Scientist: The target is a fibronectin type-III domain-containing protein from Jejuia pallidilutea, possibly just one domain of it. The site combines strands with neighbouring loops, and the binder is an antibody Fv.

The target sequence is: MIFEWEASEIAESYTVFVTNLVDGTSIQQDSNEDKIGIVLDRATPYAWYVVSKRGTVTAESETWKFYNSGPGVETHAPFPATINAPAMAASVNSGNVTLRWTGSDVDNDIASYDVYLGTNNNPDIHAADVTASALNVSVTSGTIYYWKIVTKDAVGNTSMSGIFQFRVL

The starting heavy and light chains are: VH: EVQLVQSGAEVKKPGASVKVSCKASGYTFTDHAMSWVRQAPGQRLEWMGYIMIKTGHTKYNEKFTGRVTITRDTSASTAYMELSSLRSEDTAVYYCARDGEDDGGSTIGIFAYWGQGTLVTVSS VL: DIQMTQSPSSLSASVGDRVTITCRASQDTYQVLNWYQQKPGKAPKLLLYYDDELASGVPSRFSGSGSGTDYTLTISSLQPEDFATYFCQQPYSTPLTFGGGTKVEIK

Predicted complex (target, then binder):
């Protein structure tokens, strides 16, 4: 897969970060050009972004998502859910918080979600096979929560959001 | 304007089958799942199942196990629901309802758009 | 399967009244609950989704609240066009299920 981005006139180099959205593994690669080739798994959704560098100054691009279909792909895993709320590292009031996300899929065949929520950075499953894209959960004051969404399509393909966190006041 | 237009009323005998059509317009047909929901006279709405229009995959309420078949014809922008082995308690208005609102993403269980309903009467 | 129980099954009210309708789920639905209005001979109309999200074109006199298993639809000032039957529906898990309805009649 060839990754290309708009060159920054002031950047001296770049680092490309690529995350496999099914298993959460990631690759980082340095480049002195505005492009790089990276070998990726077929039939797999990915997210990526670029950090441009000049000395100690860095700037991060937006995150792009794509599906690495390759020749002969017959089905597509869903894109990872977009986390809408709470925002990454947000502070929320104690009592209850509504988790909100948006699923997308090139096949438009998302069947359900598994919601992970916990107090460690590898959260356990909280609710399985949820058809809605929101969930109100109870939370404890003074606690940091971690959460993620696993999106499941009708044929059993899955994808994983990033792990998001929020602090309860 | 999103519209769902269903086929006309039907009268059937016990043991027969009925196939109700639902023609969609005003949106990209393959972008949303289609659900079927029925309402017997004076009774609550009952979800029967859905079809993922783009892929053809279905999920059914087990209450109708082995009797309901939901299909679609993407070239005609039309979904179908067939109910077999009809009984008198299957007398109801049958609705198609589009899953999800207009703002993207696959969403199941939010029914903003409904067909006009098709009365199916099962009598001896 | 998640059973939905509505109360009351019917009520009589006058134009301008504040009306409340309750819906109880057999298990927590985590505030993902929808409300529909249905008039005789017509298809249901979505009023609210995910408890308190107002559907497009629905007047602000309709509001939702609740948590856990207990949910309420409120009509703050009943209008002549609001005489109808109201249904809750859980979109939390399949099979999707509806309440038995609450008929709002003219007093």
């Amino acid at each position: 897969m060839i990754f290309e981005w708009e060159a920054s006139e002031i950047a001296e180099s770049y680092t490309v970060f690529v995350t496999n959205l099914v298993d959460g593994t990631s690759i980082q690669q340095d480049s002195n050009e505005d492009k790089i080739g990276i070998v990726l798994d077929r039939a797999t959704p990915y997210a990526w972004y670029v950090v441009s560098k000049r000395g100690t100054v860095t700037a991060e691009s937006e995150t792009w998502k794509f599906y690495n279909s390759g020749p002969g792909v017959e089905t597509h895993a869903p894109f990872p859910a977009t986390i809408n709320a709470p925002a990454m590292a947000a502070s929320v009031n104690s009592g209850n918080v509504t988790l909100r996300w948006t699923g997308s899929d090139v096949d438009n065949d998302i069947a359900s979600y598994d919601v992970y929520l916990g107090t460690n950075n590898n959260p356990d499953i909280h609710a399985a096979d949820v058809t809605a894209s929101a969930l109100n959960v109870s939370v404890t004051s003074g606690t940091i929560y971690y959460w993620k969404i696993v999106t499941k399509d009708a044929v059993g393909n899955t994808s994983m959001s990033g792990i998001f966190q929020f602090r309860v006041l | 304007e999103v519209q769902l237009v269903q086929s006309g009323a039907e009268v059937k005998k016990p043991g027969a089958s009925v196939k109700v059509s639902c023609k969609a317009s005003g949106y990209t047909f393959t972008d949303h799942a289609m659900s079927w929901v029925r309402q017997a006279p004076g009774q609550r709405l009952e979800w029967m199942g859905y079809i993922m229009i783009k892929t053809g995959h279905t999920k059914y309420n087990e209450k109708f196990t082995g009797r309901v078949t939901i299909t679609r014809d993407t070239s005609a922008s039309t979904a179908y629901m067939e109910l077999s082995s009809l009984r008198s308690e299957d007398t109801a208005v049958y609705y198609c309802a589009r899953d999800g609102e207009d703002d993207g993403g696959s969403t199941i269980g939010i029914f903003a758009y409904w067909g006009q309903g098709t009365l199916v009467t099962v009598s001896s | 399967d998640i059973q939905m129980t509505q109360s009351p099954s019917s009520l009589s009210a006058s134009v301008g009244d504040r009306v409340t309708i309750t819906c109880r789920a057999s298990q927590d639905t985590y505030q993902v609950l929808n409300w529909y209005q249905q008039k005789p001979g017509k298809a249901p109309k979505l009023l609210l989704y995910y408890d308190d999200e107002l559907a497009s074109g629905v007047p602000s006199r309709f509001s939702g609240s609740g948590s856990g298993t207990d949910y309420t639809l409120t009509i703050s000032s009943l209008q002549p066009e609001d005489f109808a039957t109201y249904f809750c529906q859980q979109p939390y898990s399949t099979p999707l299920t509806f309440g038995g309805g609450t008929k709002v009649e003219i007093k």

Colleague: Numbering runs sequentially along each chain, without an antibody scheme. Every structure and effect here is an unverified prediction from a structural model, not a measurement.

Scientist: How does the starting design sit?

Colleague: Heavy Met52, Lys54 and Thr55 lie against the target loop from Val106 to Asp109, and heavy His57 meets target Ala154 and Val155. The light chain follows the target from Val130 to Asn136, with light Tyr30, Pro91 and Tyr92 hydrogen bonding backbone to backbone. Light Tyr50 covers target Ala132 and Ala134, and light Glu53 forms a salt bridge with target Arg100.

Scientist: Each step builds on the best design so far and is compared with it. Should I expect heavy p.Gly105Ala to boost binding?

Colleague: No, expect about the same binding. The glycine only grazes target Gly103, and the alanine makes no lasting contact, so its methyl probably has little to offer. Heavy Met52 picks up target Ala111, without apparent benefit. The starting design stays.

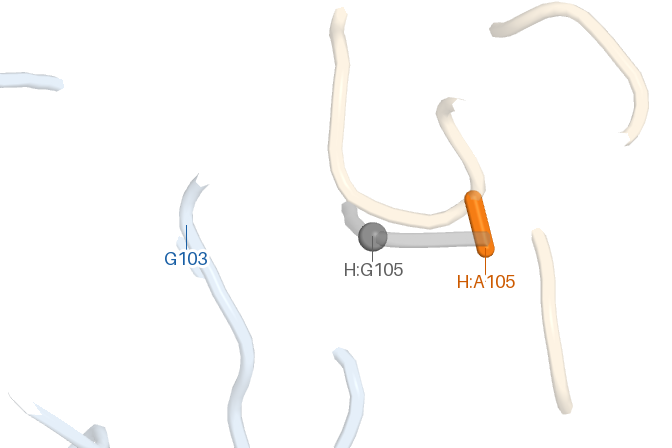
Heavy p.Gly105Ala near target Gly103, with the old side chain in gray, the new one in orange and target residues in blue. Only one of the repeated predictions is pictured each time, with dashes for its possible hydrogen bonds; some don't hold up in repeat predictions, and the text doesn't count them.

Scientist: What would you expect from heavy p.His57Tyr/light p.Pro91Glu?

Colleague: Much weaker binding, likely. Heavy His57 rests against target Ala154 and Val155, and light Pro91 makes backbone hydrogen bonds to target Thr131 and Ala132. The mutant cannot be placed reliably, so its contacts are unknown. Tyrosine adds bulk and glutamate adds charge, but either could be responsible. Both are dropped.

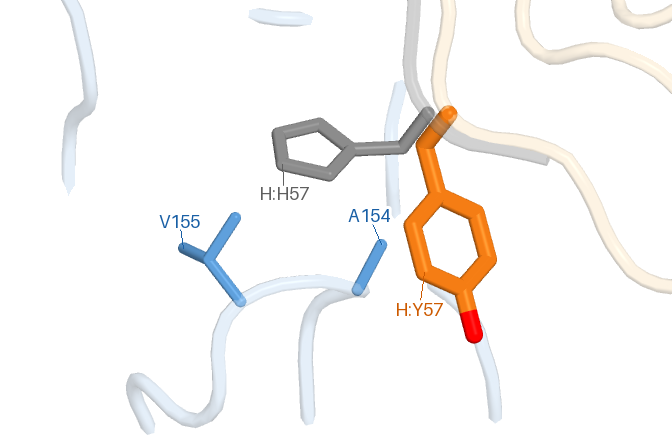
Heavy p.His57Tyr with target Ala154 and Val155.

Scientist: Does binding get worse or better with heavy p.Met52Ile?

Colleague: Worse, most likely. Methionine lies against target Asp109, while the isoleucine version has no dependable docked position. Isoleucine branches close to the backbone and has less reach, which may suit this loop poorly. Methionine stays.

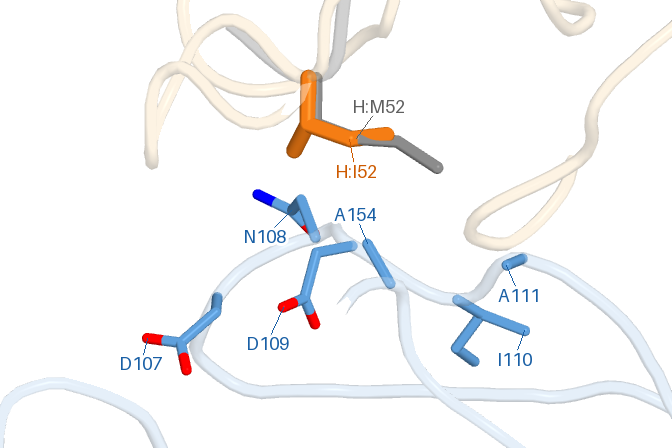
Heavy p.Met52Ile with target Asp107 through Ala111, and Ala154.

Scientist: Predict the outcome of light p.Gln31Glu/p.Tyr50Gln on complex formation.

Colleague: It is predicted to be strongly disfavoured. Light Gln31 hydrogen bonds to target Asn136, while light Tyr50 covers the two alanines and hydrogen bonds to target Ser133. The mutant has no trustworthy placement. Losing the ring could matter, as could the added charge, and the pair is discarded.

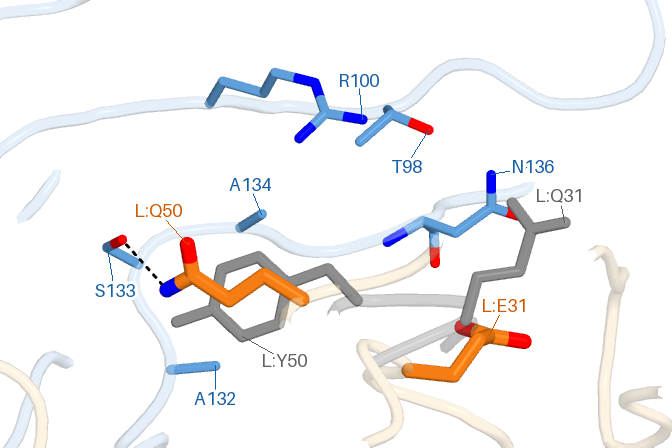
Light p.Gln31Glu/p.Tyr50Gln with target Thr98, Arg100, Ala132, Ser133, Ala134 and Asn136.

Scientist: Should I expect light p.Pro91Phe to boost binding?

Colleague: Yes, a large boost is likely. Phenylalanine keeps the backbone hydrogen bond to target Thr131 and trades the one to Ala132 for nonpolar contact with that residue. An alanine's small methyl plausibly leaves room for a flat ring.

The binder also shifts. Heavy Met52 reaches target Ala111 and Ala154, and heavy Ser106 leaves target Ile110 to bond with the Gly103 backbone, while light Gln31 loses its hydrogen bond to target Asn136. The benefit may therefore extend beyond the ring. This becomes the best design so far.

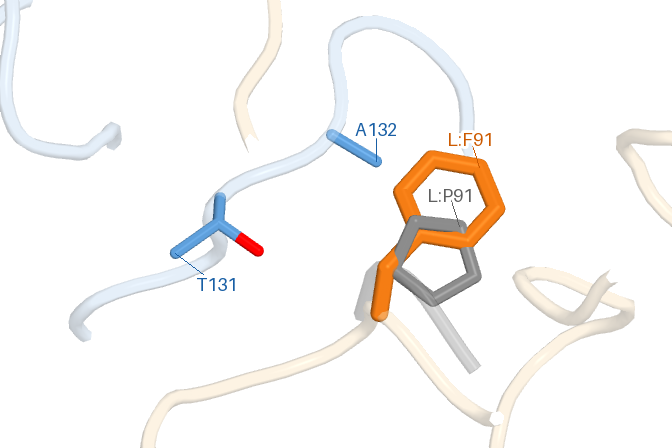
Light p.Pro91Phe with target Thr131 and Ala132.

Scientist: What would you expect from light p.Gln31Thr/p.Thr94His?

Colleague: Weaker binding, likely. Light Thr31 touches target Asn136 as the glutamine does, and light His94 meets target Thr131 more fully than the threonine. However, heavy Ser106 loses hydrogen bonds to target Gly103 and Tyr113, and heavy Ile108 leaves target Thr131. Those losses may outweigh the local gain. Neither mutation is kept.

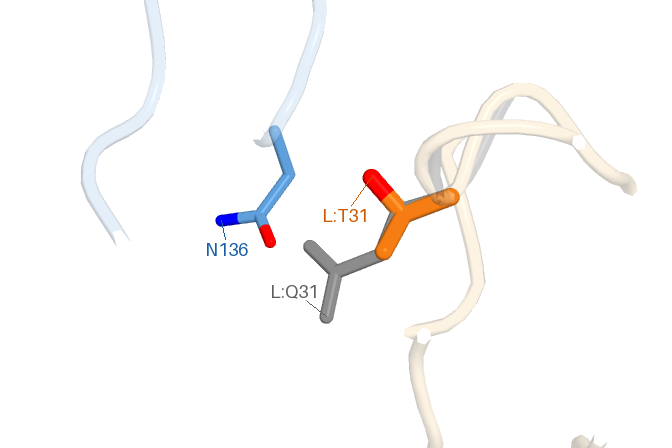
Light p.Gln31Thr with target Asn136.

Scientist: Is binding worse or better with heavy p.Met52Phe/p.Asp102Tyr?

Colleague: Better, most likely. Heavy Phe52 keeps methionine's contacts with target Asp109, Ala111 and Ala154 and adds Ile110, suggesting that a broad nonpolar face suits this patch. Heavy Thr107 gives up a hydrogen bond to target Ser133. Heavy position 102 has no stable contact before or after, but removing its charge could matter, so the credit cannot be divided. Both are carried forward.

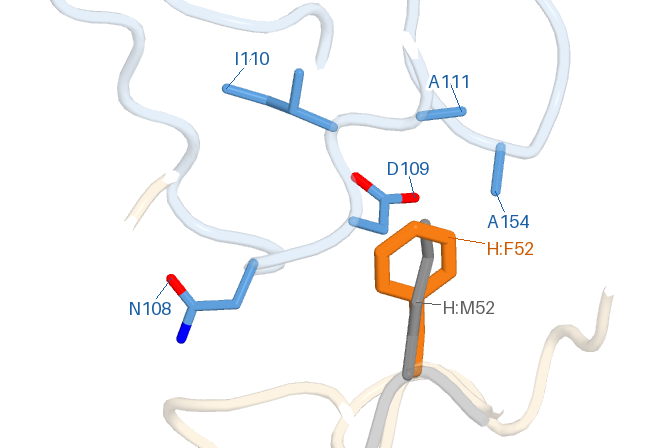
Heavy p.Met52Phe with target Asn108, Asp109, Ile110, Ala111 and Ala154.

Scientist: Predict the effect of heavy p.Phe52His/p.Thr55Asn on complex formation.

Colleague: It is predicted to be disfavoured. Heavy His52 gains a hydrogen bond to the target Asn108 backbone, and heavy Asn55 adds one to target Asp109. Yet histidine loses phenylalanine's contacts with target Ile110, Ala111 and Ala154. Polar bonds, which compete with water, may not repay that lost coverage. The pair is set aside.

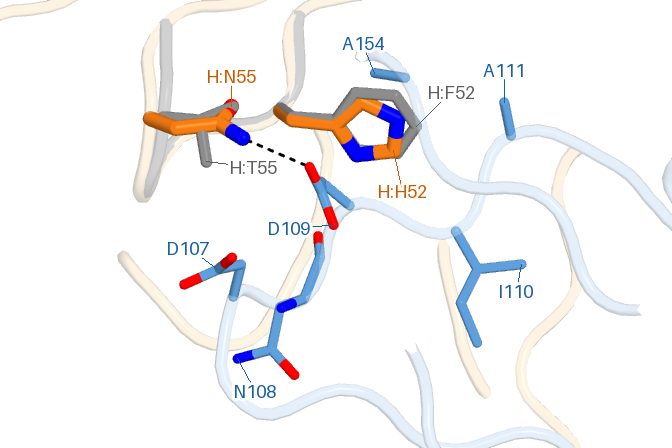
Heavy p.Phe52His/p.Thr55Asn with target Asp107 through Ala111, and Ala154.

Scientist: Should I expect heavy p.Asp31Thr/light p.Phe91Met to boost binding?

Colleague: No, expect a decline. Heavy Asp31 hydrogen bonds to target Asn108, which threonine only brushes. Light Met91 keeps phenylalanine's contacts and restores the backbone bond to target Ala132, and other hydrogen bonds appear nearby. The lost aspartate bond or the swap of a rigid ring for a flexible chain could be the cost. Neither is kept.

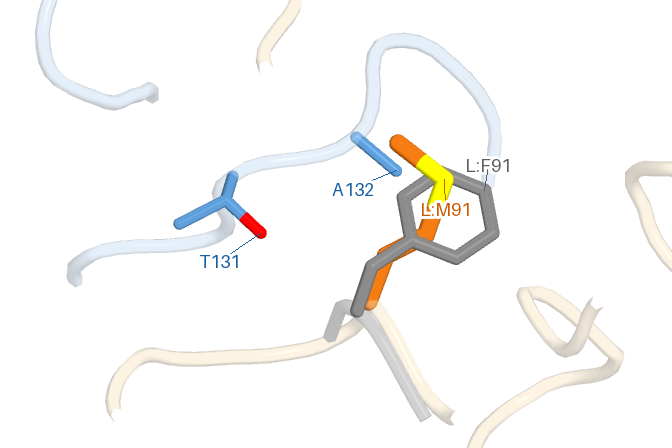
Light p.Phe91Met with target Thr131 and Ala132.

Scientist: What would you expect from light p.Tyr50Arg?

Colleague: Much weaker binding, likely. Tyrosine's contacts with target Ala132 and Ala134 vanish, along with its hydrogen bond to the Ser133 backbone. Arginine instead puts a positive charge near target Arg100, so repulsion probably compounds the loss. Tyrosine stays.

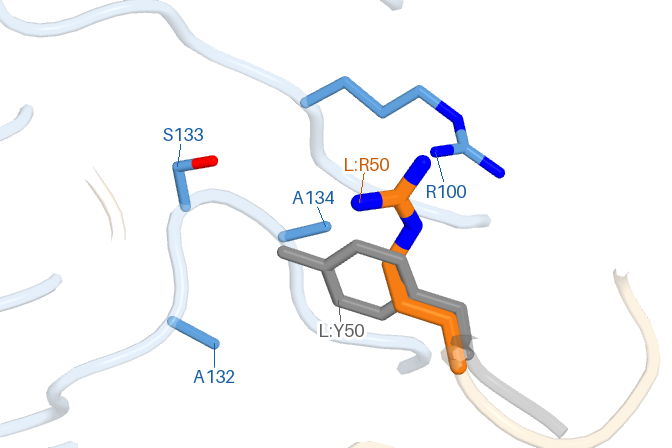
Light p.Tyr50Arg with target Arg100, Ala132, Ser133 and Ala134.

Scientist: Does binding get worse or better with heavy p.Asp99Ala?

Colleague: Better, most likely. Neither residue has a lasting target contact, so the effect seems indirect. Heavy Asp103 gains a hydrogen bond to the target Ser133 backbone and light Tyr50 gains one to the Ala134 backbone, while heavy Thr30 loses its bond to target Asn108. Removing the charged side chain may let the third heavy-chain loop settle differently. This is now the best design so far.

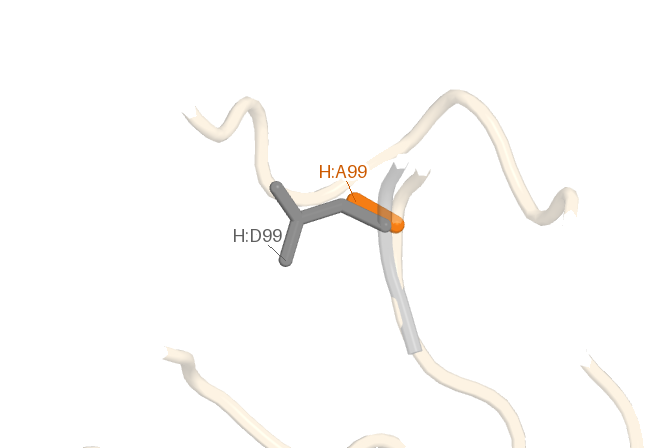
Heavy p.Asp99Ala, with no target residue close enough to be drawn.

Scientist: Predict the outcome of light p.Phe91Tyr on complex formation.

Colleague: It is predicted to be disfavoured. Tyrosine keeps the contacts with target Thr131 and Ala132. But light Tyr50 turns to target Thr98, losing Ala132 and its hydrogen bonds to the Ser133 and Ala134 backbones. The extra hydroxyl may disturb the surrounding fit, even though light Gln31 regains its bond to target Asn136. Phenylalanine stays.

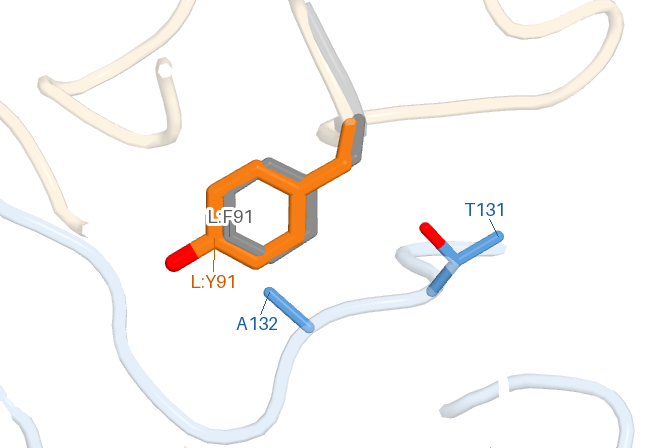
Light p.Phe91Tyr with target Thr131 and Ala132.

Scientist: Should I expect light p.Phe91Ile to boost binding?

Colleague: No, expect a steep decline. Isoleucine has the same target partners as phenylalanine. Heavy Ser106 and Thr107 gain contacts, while the bonds from heavy Asp103 to target Ser133 and light Tyr50 to target Ala134 disappear. That hardly explains the size of the drop, though a branched side chain may fit poorly where a flat ring sits. It is not kept.

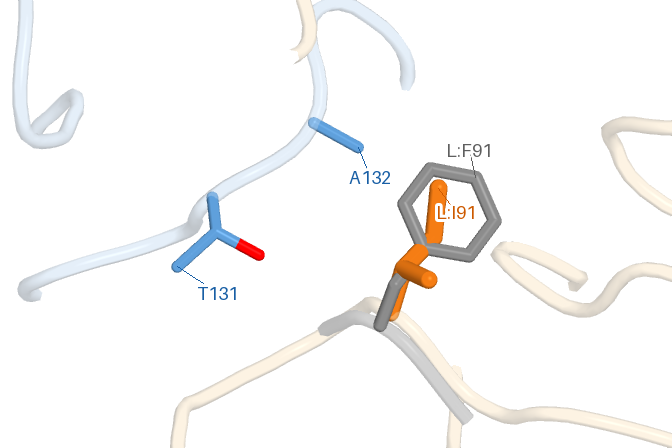
Light p.Phe91Ile with target Thr131 and Ala132.

Scientist: What would you expect from light p.Tyr50Phe/p.Thr94Arg?

Colleague: Weaker binding, likely. Light Phe50 still covers both target alanines but, without a hydroxyl, loses the bonds to the Ser133 and Ala134 backbones. Heavy Asp103 also loses its Ser133 backbone bond. Light Arg94 reaches the target Ala111 backbone, whereas threonine only skims target Thr131. The hydroxyl is a plausible cause, but this pair does not isolate it. Both are dropped.

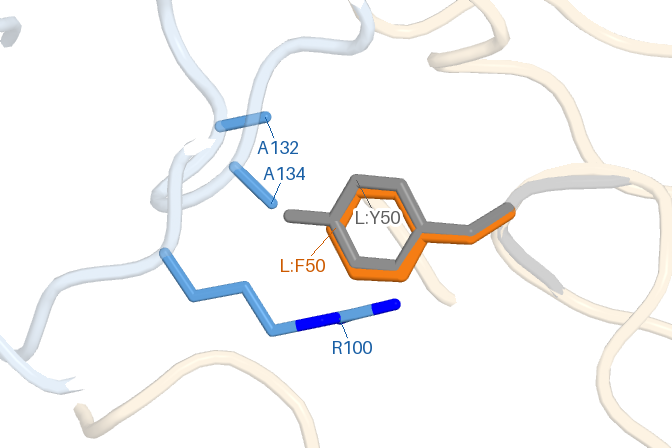
Light p.Tyr50Phe with target Arg100, Ala132 and Ala134, the old binder laid onto the new pose.

Scientist: Is binding worse or better with light p.Tyr50Leu?

Colleague: Worse, most likely. Leucine keeps contact with target Ala134 but loses Ala132 and tyrosine's hydrogen bonds, and heavy Asp103 again releases the target Ser133 backbone. Being nonpolar appears insufficient here, so tyrosine remains.

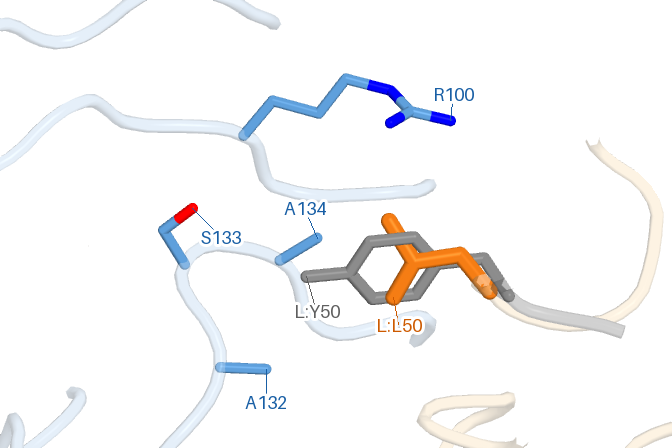
Light p.Tyr50Leu with target Arg100, Ala132, Ser133 and Ala134.

Scientist: Predict the effect of light p.Tyr50His on complex formation.

Colleague: It is predicted to be disfavoured. Histidine only grazes target Ala132 and Ala134 and makes none of tyrosine's hydrogen bonds. Its smaller ring probably lacks the reach for either job, and it is not kept.

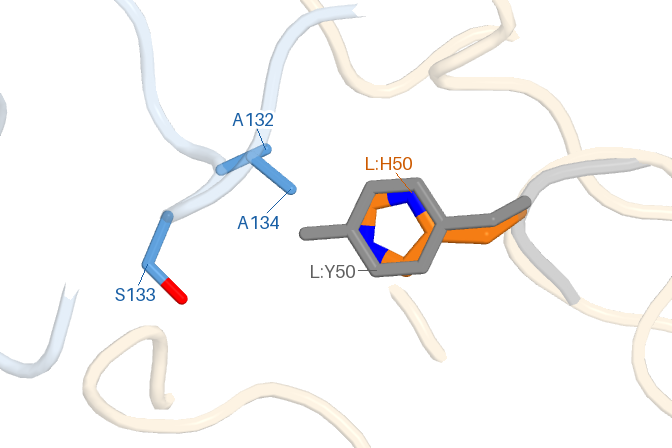
Light p.Tyr50His with target Ala132, Ser133 and Ala134.

Scientist: Which design is best overall?

Colleague: The one carrying heavy p.Met52Phe/p.Asp99Ala/p.Asp102Tyr and light p.Pro91Phe. It is predicted to bind far better than the start, with a confidently modelled interface.

Its sequences are: VH: EVQLVQSGAEVKKPGASVKVSCKASGYTFTDHAMSWVRQAPGQRLEWMGYIFIKTGHTKYNEKFTGRVTITRDTSASTAYMELSSLRSEDTAVYYCARAGEYDGGSTIGIFAYWGQGTLVTVSS VL: DIQMTQSPSSLSASVGDRVTITCRASQDTYQVLNWYQQKPGKAPKLLLYYDDELASGVPSRFSGSGSGTDYTLTISSLQPEDFATYFCQQFYSTPLTFGGGTKVEIK

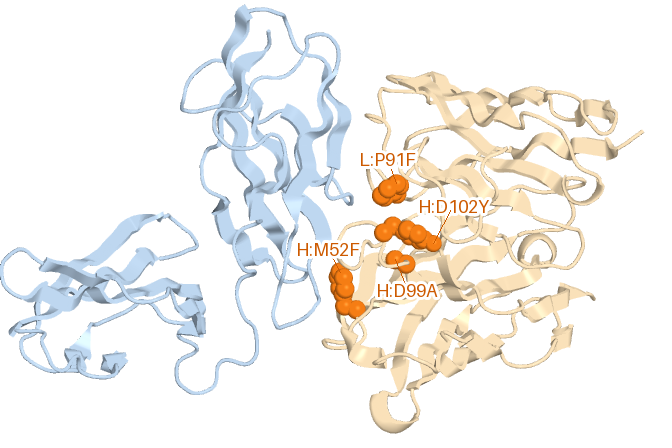
The whole final complex, with the target in pale blue, the binder in pale orange and side chains that differ from the start as orange spheres.

Scientist: So what does this target want from a binder?

Colleague: The predictions favour aromatic faces over its small nonpolar residues, together with hydrogen bonds to its backbone. Light position 91 prefers phenylalanine against target Ala132. Light position 50 prefers tyrosine, which covers target Ala132 and Ala134 while bonding to the backbone there. Heavy Phe52, introduced alongside heavy Tyr102, spans target Asp109 to Ala111 and Ala154. Away from direct contact, alanine is favoured over aspartate at heavy position 99.

Light Tyr30 and Tyr92 supply backbone pairing, light Glu53 matches target Arg100, and heavy Lys54 and Asp103 add hydrogen bonds, though none of these is varied. Heavy Thr55 and His57 round out the contact with the target's loops.

The predictions argue against positive charge near target Arg100, smaller replacements for light Tyr50, tyrosine or isoleucine at light position 91, and isoleucine at heavy position 52. They also caution against trading broad nonpolar contact for extra hydrogen bonds.